Mutating a minibinder against a RecA-dependent nuclease

Target, the recombination enhancement RecA-dependent nuclease: MNKNEKKHYEKLFKIGCIVCRNLGFGYSAPHIHHIRHGVGLSQRSHWSLSIPLCPNHHQHGGYGIALHSGQKTFEKKYGTESELLQQTLTILEGEL

Starting binder, 91 residues: QREFEEMERDFAALMSFDVSTAEGLREVERLGREVAARYVLRRHGLSSLEPYEVESRVWRNGRWLVLEFRFRPRESDLRSFEFIIRLHIPQ

In silico complex, binder last:
């Protein structure tokens, strides 16, 4: 992991889960979710194309809550990966 | 964990209103205010919101319906609080 990638993830960690933030819940410690939208099956997205999601919204909250348990249902409820990414990048642009 | 489940229940209730109508917008603002008050009391260890006036603003930012609640104290030596909810508006 290069220096710029590490700094980016540190900034995402400071934001906290973007979904919890949208719900008004406040800070929840996030995992880093790398966006799959717009990349081929065998390709990795650039490290900056990532969003912060807490364990519940990322993997462990079950169907209808966790992105990995049902992306279409998650996106209908909380926003698409692209919309959440844009929101995340806008926050970073404003310098936490 | 119980707080997370409460949050998701509150969010589901907020998403139940038809925000394309004036009535739906009024209902979502009303419920949002009740939710915000509950969370502000808990988060900041307040026993009451009696010292505060609540201002609300509902506006649209792209596909987000933004509910802003500002709790302004009547006394100048108290701090203000904000509670902001962003609801996704599909398509």
């Amino acid at each position: 992991m290069n220096k710029n990638e590490k700094k980016h993830y540190e900034k995402l960690f400071k934001i906290g889960c973007i979904v919890c933030r949208n719900l008004g819940f406040g800070y929840s410690a996030p995992h880093i979710h790398h966006i799959r939208h717009g990349v081929g099956l065998s390709q990795r997205s650039h490290w900056s194309l990532s969003i912060p999601l807490c364990p519940n919204h990322h993997q462990h909250g079950g169907y209808g809550i966790a992105l990995h348990s049902g992306q279409k249902t998650f996106e209908k409820k909380y926003g698409t990966e692209s919309e959440l990414l844009q929101q995340t990048l806008t926050i970073l642009e404003g310098e936490l | 964990q119980r707080e997370f489940e409460e949050m998701e229940r509150d969010f589901a209730a907020l998403m139940s209103f038809d925000v394309s109508t004036a009535e739906g917008l009024r209902e979502v603002e009303r419920l949002g205010r009740e939710v915000a008050a509950r969370y502000v009391l808990r988060r900041h260890g307040l026993s009451s919101l009696e010292p505060y006036e609540v201002e609300s603003r509902v506006w649209r930012n792209g596909r987000w319906l933004v509910l802003e609640f500002r709790f302004r104290p009547r006394e100048s030596d108290l701090r203000s609080f904000e509670f902001i909810i962003r609801l996704h508006i599909p398509q």

The site on the target includes a helix end and loop from Cys20 to Gly26, a patch formed by Asn56, His57 and Ile65, and two helices joined by a short loop between Glu75 and Gln87. The binder meets it with its first helix (Glu3, Phe4, Met7, Glu8, Phe11), second helix (Arg43), a loop (Arg63), second strand (Trp64) and third strand (Phe83, Arg86, His88). However plausible they look, all structures and binding effects here are computed, not measured.

The first candidate changes Arg86 to Tyr. Provided this mutation is present, the binder's hold is predicted to stay about the same. Both residues rest against target Asn22 and share a backbone hydrogen bond with it. Tyr removes a positive charge near target Arg21, so that repulsion probably costs little. The starting sequence remains the working design.

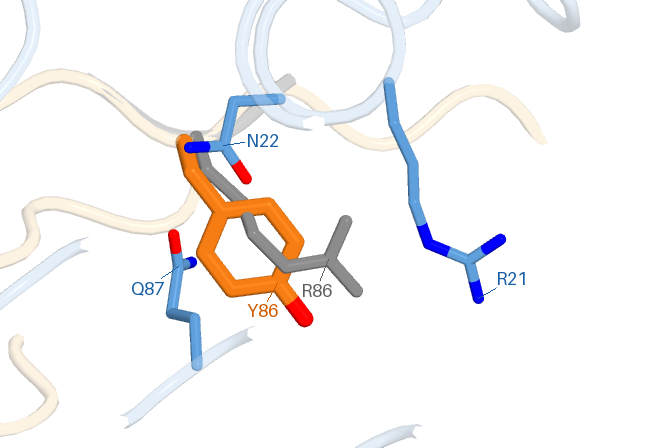
Arg86 to Tyr beside target Arg21, Asn22 and Gln87, with the old side chain gray, the new one orange and target residues blue. The close-ups each come from a single predicted structure, whose polar contacts are dashed; some don't hold up in repeat predictions, and the text doesn't count them.

Under Glu3 to Gln, the computed affinity hardly moves. Glu3 lies against target Phe25, whereas Gln finds no lasting partner. Binder Arg43 also loses its hydrogen bond to the Phe25 backbone, and binder Trp64 leaves target Tyr78. These contacts seem to matter little here, and the mutation is not kept.

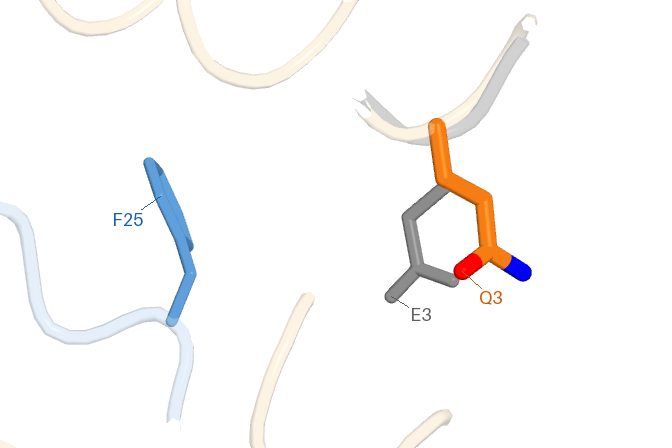
Glu3 to Gln beside target Phe25.

With Glu3 to Asp and Trp64 to Phe together, the modelled binder appears to bind more tightly. The shorter Asp lets go of target Phe25. The smaller ring at 64 keeps target Glu83 and Gln87 but gives up Tyr78 and Leu84. Meanwhile, binder His88 gains a hydrogen bond to the target Glu75 backbone and packing against Lys76, which may mean the strands sit better. Neither mutation can be credited alone, and both enter the working design.

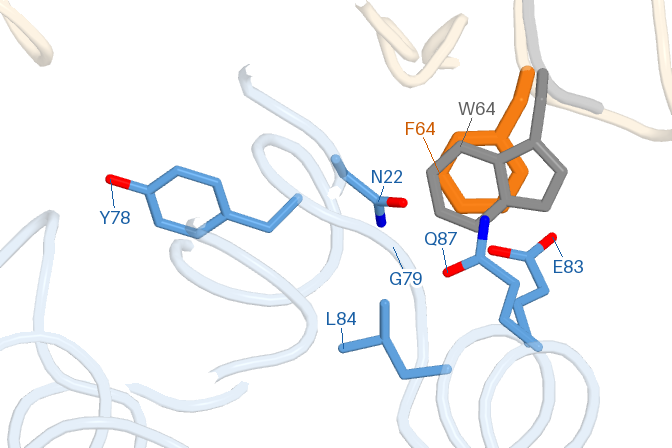
Trp64 to Phe among target Tyr78, Glu83, Leu84 and Gln87.

For the Glu8 to Phe variant, the interface is predicted to bind far worse. In the working design, Glu8 hydrogen bonds to target His57 and Tyr78 and forms a salt bridge with Lys77. A bulky nonpolar ring can do neither, which is the likely cause, though the variant cannot be placed reliably on the target. Glu8 stays.

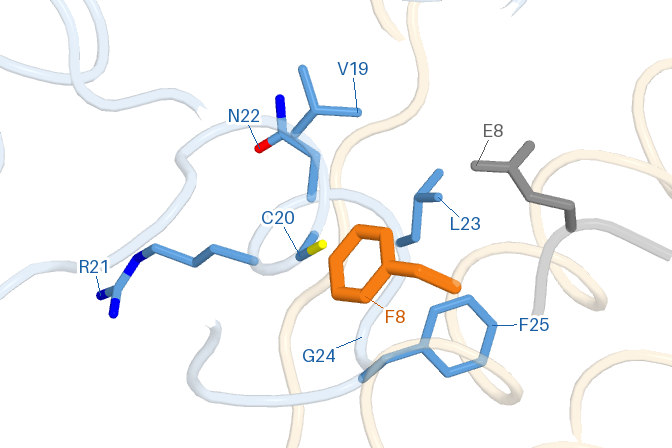
Glu8 to Phe, with the variant laid onto the earlier design's pose and target Val19 through Phe25 drawn.

Provided Met7 is changed to Ala, the binder's hold is expected to tighten. Met reaches from the first helix to target Cys20, Leu23 and Phe25, while Ala touches only Phe25. Binder Arg63 also comes to rest against target Glu83. A gain from trimming a side chain suggests that space is tight here and Met was crowding the target. Ala7 joins the working design.

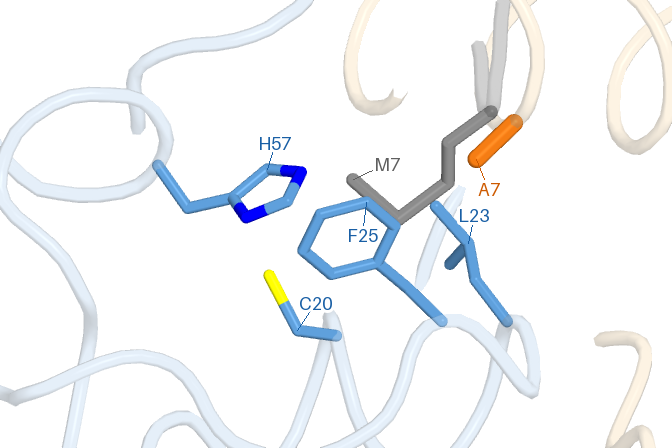
Met7 to Ala near target Cys20, Leu23, Phe25 and His57.

Under binder Phe83 to Arg, the predicted affinity drops sharply. The ring lies on target Gly24, where the lack of a side chain leaves backbone open to a flat partner, and Arg makes no stable contact in its place. The backbone hydrogen bond with target Asn22 passes from binder Arg86 to His88, suggesting that the third strand slips. Binder Tyr39 moves onto Gly24, and binder Phe11 loses target Lys77. The candidate is set aside.

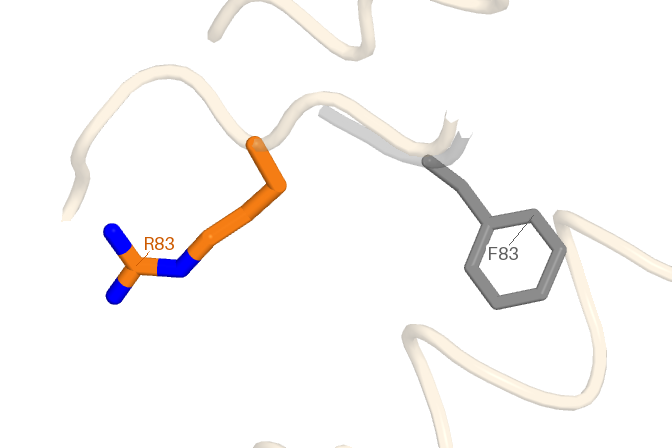
Phe83 to Arg, with the old binder laid onto the new pose and no target residue near enough to draw.

With Arg43 to Gln, the binder appears to bind less tightly in the prediction. Arg extends from the second helix to hydrogen bond with the backbone of target Gly24 and Phe25. Gln, probably too short, does not engage the loop, and new packing of binder Tyr39 on Phe25 does not seem to compensate. Arg43 is retained.

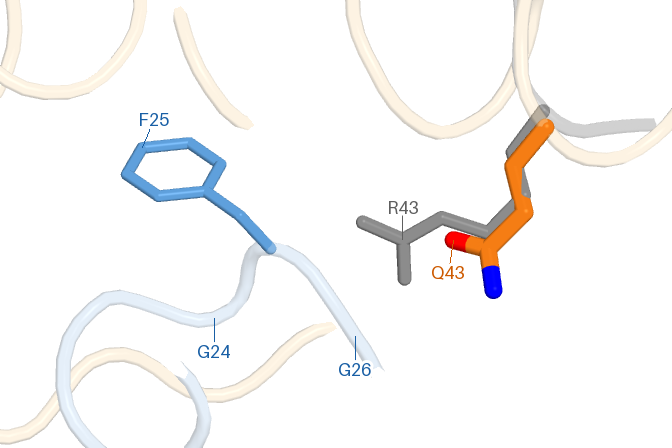
Arg43 to Gln beside target Gly24, Phe25 and Gly26.

For the Ala7 to Val variant, the modelled interface binds worse. Val keeps target Phe25 and regains the Leu23 contact that Met had. Both larger residues thus trail Ala, consistent with limited room, and the branched Val is also less suited to a helix. Ala7 stays.

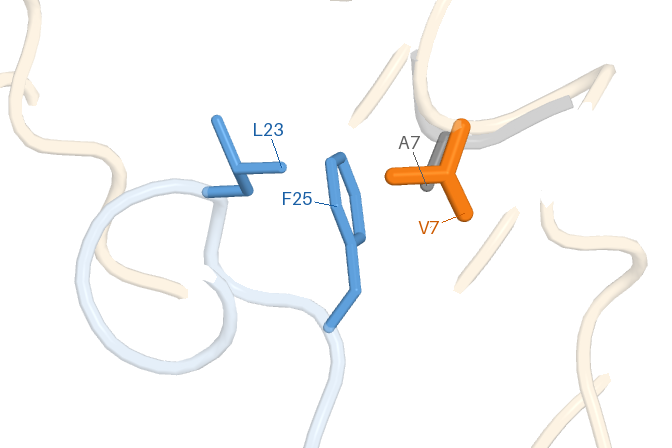
Ala7 to Val beside target Leu23 and Phe25.

Provided Arg86 is changed to Glu, the predicted hold loosens. Glu removes the like charge near target Arg21, preserves the contacts with Asn22 and adds a hydrogen bond to Gln87, while binder Phe64 picks up target Leu84. These changes look favorable and do not explain the result. The working design keeps Arg86.

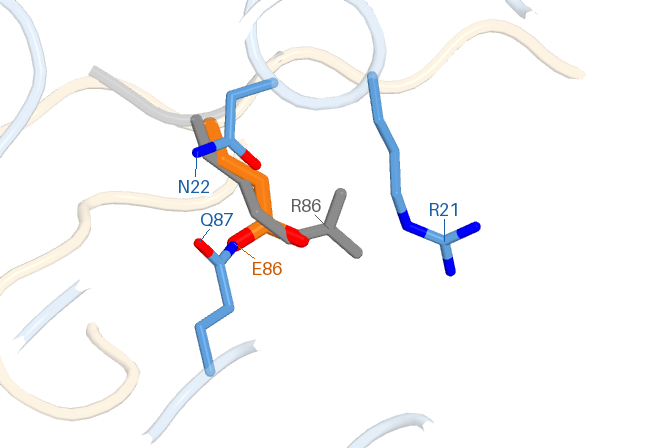
Arg86 to Glu near target Arg21, Asn22 and Gln87.

Under Asp3 to Tyr, the computed affinity moves downward. In the current working design, Asp3 has settled against target Phe25. Tyr could in principle stack on that ring, but it makes no persistent contact, and binder Arg43 loses its hydrogen bond to the Phe25 backbone. Similar losses were harmless with Gln at this position, so they are at best a partial explanation. Asp3 stays.

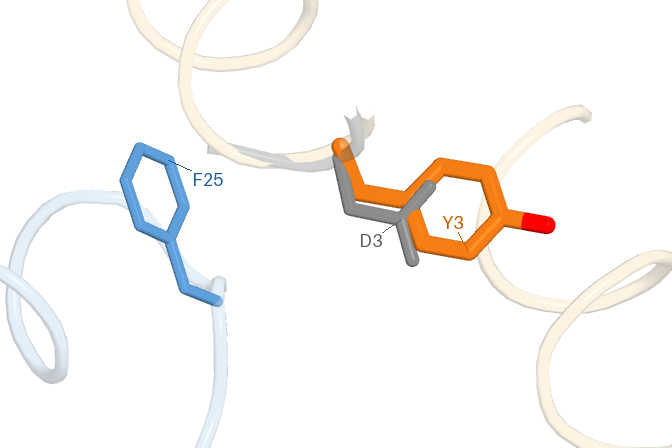
Asp3 to Tyr beside target Phe25.

With Asp3 to Glu and Glu8 to Gln, the modelled binder appears to bind much less tightly. Position 3 leaves target Phe25, and binder Arg43 again loses its bond to that backbone. Gln8 keeps the hydrogen bond to target Tyr78 and touches Ile65, but forfeits the His57 hydrogen bond and the Lys77 salt bridge. The missing charge is a plausible cause, though the two mutations are not separated. Neither is kept.

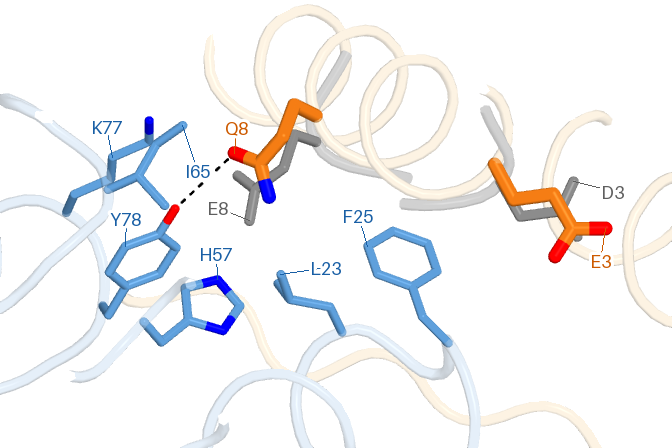
Glu8 to Gln and Asp3 to Glu, with target Leu23, Phe25, His57, Ile65, Lys77 and Tyr78.

For the variant combining Phe4 to Asn with Arg86 to Gln, the interface is predicted to bind far worse. Phe4 nestles among target Phe25, Asn56, His57 and Ile65, whereas the small, polar Asn only grazes Asn56. Gln86 holds on to target Asn22 and adds a hydrogen bond to Gln87. The lost ring is the more obvious suspect, but Glu86 made the same contacts as Gln and also fared worse, so both mutations may contribute. The pair is dropped.

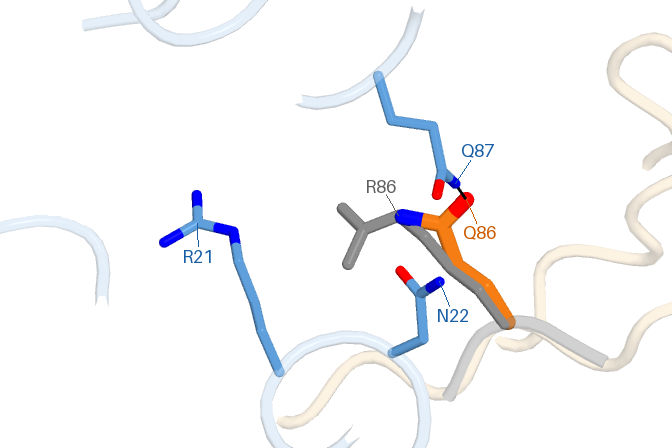
Arg86 to Gln near target Arg21, Asn22 and Gln87.

Provided Glu8 is changed to Pro, the binder's hold is expected to loosen greatly. No trustworthy placement on the target emerges. Pro has no carboxylate to offer target His57, Lys77 and Tyr78, and it may also distort the first helix. The working design is unchanged.

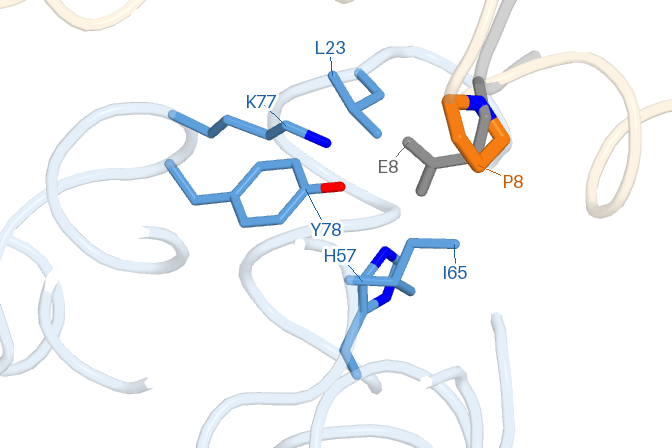
Glu8 to Pro with target Leu23, His57, Ile65, Lys77 and Tyr78.

Under Ile85 to Ala and His88 to Trp, both in the third strand, the predicted affinity falls. Position 85 only brushes the target around Asn22 and Leu23 in either form. Trp88 spreads over target Lys77 through Thr80 and Glu83 and keeps the hydrogen bond to the Glu75 backbone, but loses those that His made to the Lys76 backbone and Glu83. Binder Arg63 also stops packing against Glu83. Extra surface may be a poor trade for those bonds, although Ala85 could share the blame. Neither is carried forward.

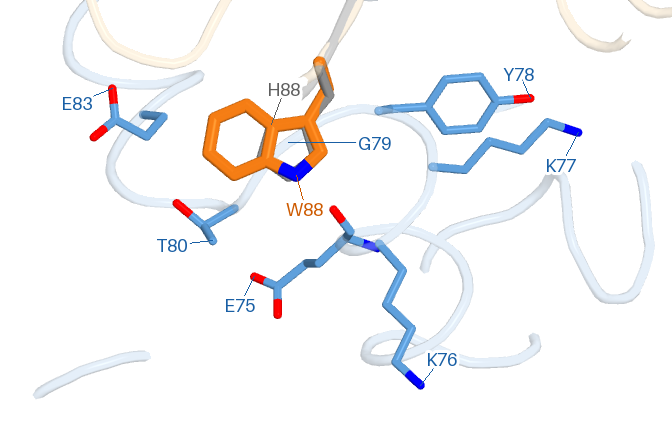
His88 to Trp against target Glu75 through Thr80 and Glu83.

With Phe11 to Tyr, the binder appears to bind more tightly in the prediction. The ring still sits against target Leu23, Lys77 and Tyr78, and the new hydroxyl hydrogen bonds to the Lys77 backbone. Binder Glu8 gains packing on Leu23, and binder His88 on Lys77. The benefit probably comes from adding a polar anchor without sacrificing the aromatic fit. Tyr11 enters the working design.

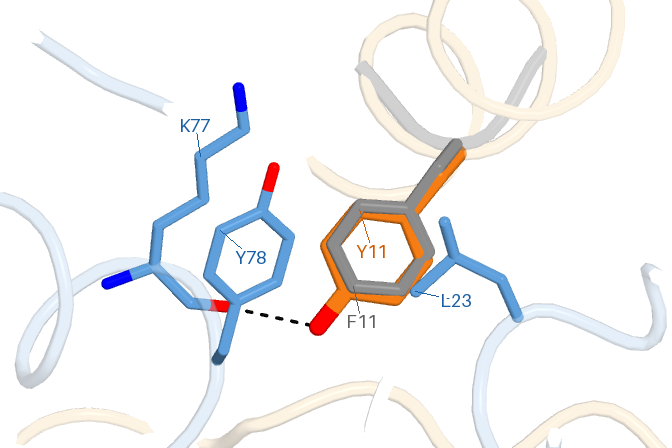
Phe11 to Tyr among target Leu23, Lys77 and Tyr78.

For the Phe64 to Leu variant, the computed interface binds worse. Leu retains target Gln87 but no longer reaches Glu83. Binder His88 loses its hydrogen bond to target Glu75 and its packing on Lys76, and binder Glu8 leaves target Leu23. A ring of Phe's size may help seat the neighboring strand, and Phe64 stays.

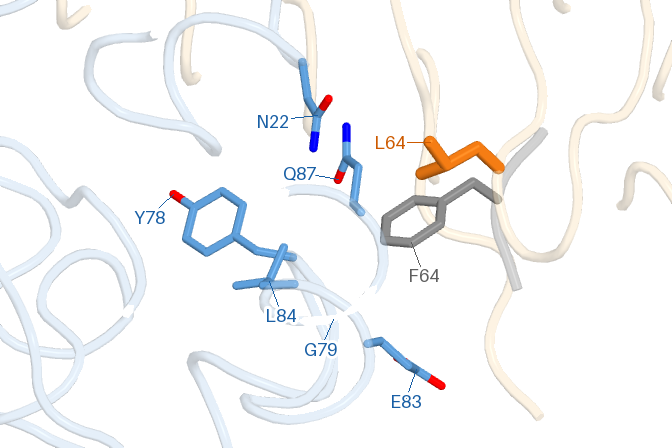
Phe64 to Leu near target Tyr78, Glu83, Leu84 and Gln87.

Provided Pro90 is changed to Ala, the predicted hold is much as before. Either residue, in the binder's final loop, leans on target Lys76, and the only loss is the packing of binder His88 on target Lys77. The contact does not seem to require the proline ring. With no clear gain, Pro90 remains.

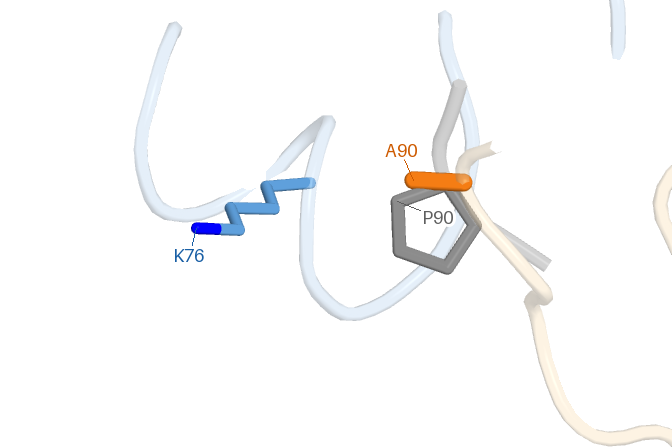
Pro90 to Ala beside target Lys76.

Under Asp3 to Tyr and His88 to Asp, the computed affinity falls steeply, and the binder's position on the target becomes uncertain. His88 had tied together the backbone of target Glu75 and Lys76 and the side chain of Glu83. A charged Asp cannot donate those hydrogen bonds and might repel Glu83. Tyr3 was already unfavorable alone, so the loss cannot be assigned wholly to Asp88. Both are discarded.

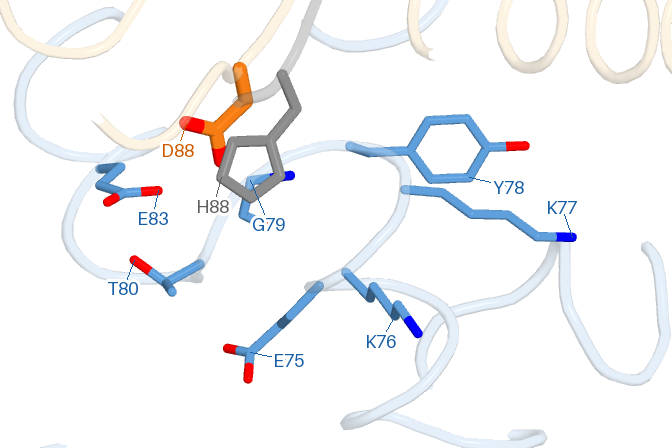
His88 to Asp with target Glu75 through Thr80 and Glu83.

With Arg86 to Pro, the modelled binder appears to bind far less tightly. Pro still touches target Asn22, but the backbone hydrogen bond that Arg, Tyr, Glu and Gln all preserved is gone. Pro lacks an amide hydrogen and fits poorly in a strand, which likely breaks the pairing. Binder Ile85 also leaves target Leu23, while binder Tyr39 shifts onto target Gly24. Arg86 stays.

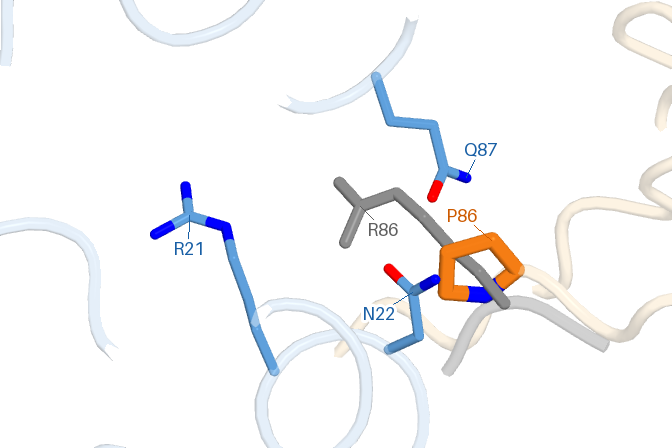
Arg86 to Pro near target Arg21, Asn22 and Gln87.

The best design carries Glu3 to Asp, Met7 to Ala, Phe11 to Tyr and Trp64 to Phe. It is predicted to bind far better than the starting binder, and its interface is modelled with confidence.

Final binder: QRDFEEAERDYAALMSFDVSTAEGLREVERLGREVAARYVLRRHGLSSLEPYEVESRVWRNGRFLVLEFRFRPRESDLRSFEFIIRLHIPQ

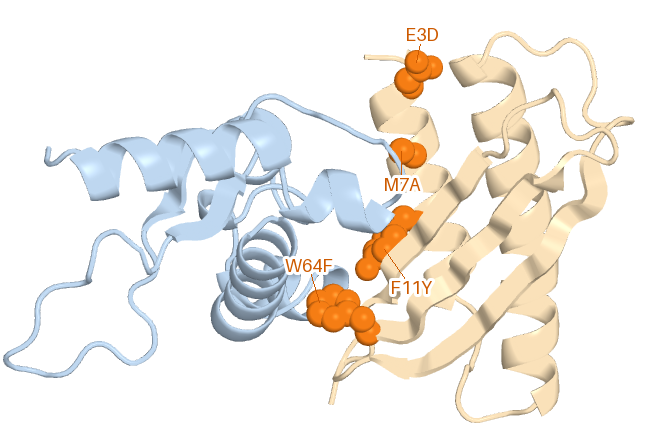
The whole final complex, with the target pale blue, the binder pale orange and side chains that differ from the start as orange spheres.

On the binder's first helix, the predictions favor Glu at 8 to engage target His57, Lys77 and Tyr78, Tyr at 11 to combine packing with a bond to the Lys77 backbone, and a small Ala at 7 against target Phe25. Phe at 4 and Asp at 3 also look suitable, though much of that evidence comes from paired mutations. Elsewhere on the binder, they favor Phe at 83 over target Gly24, Phe at 64 against target Glu83 and Gln87, a backbone at 86 free to pair with target Asn22, and probably His at 88 for its hydrogen bonds. Arg is preferred to Gln at 43, although its bonds to the target loop are not among the final contacts. Position 86 accepts Arg or Tyr, and position 90 Pro or Ala.

The predictions argue against Pro at binder positions 8 or 86, losing the carboxylate at 8, added bulk at 7, Tyr at 3, Leu at 64, Arg at 83 and Glu at 86. Overall, they favor side chains that fit the available room and reach the target's exposed backbone over those that simply touch more of its surface.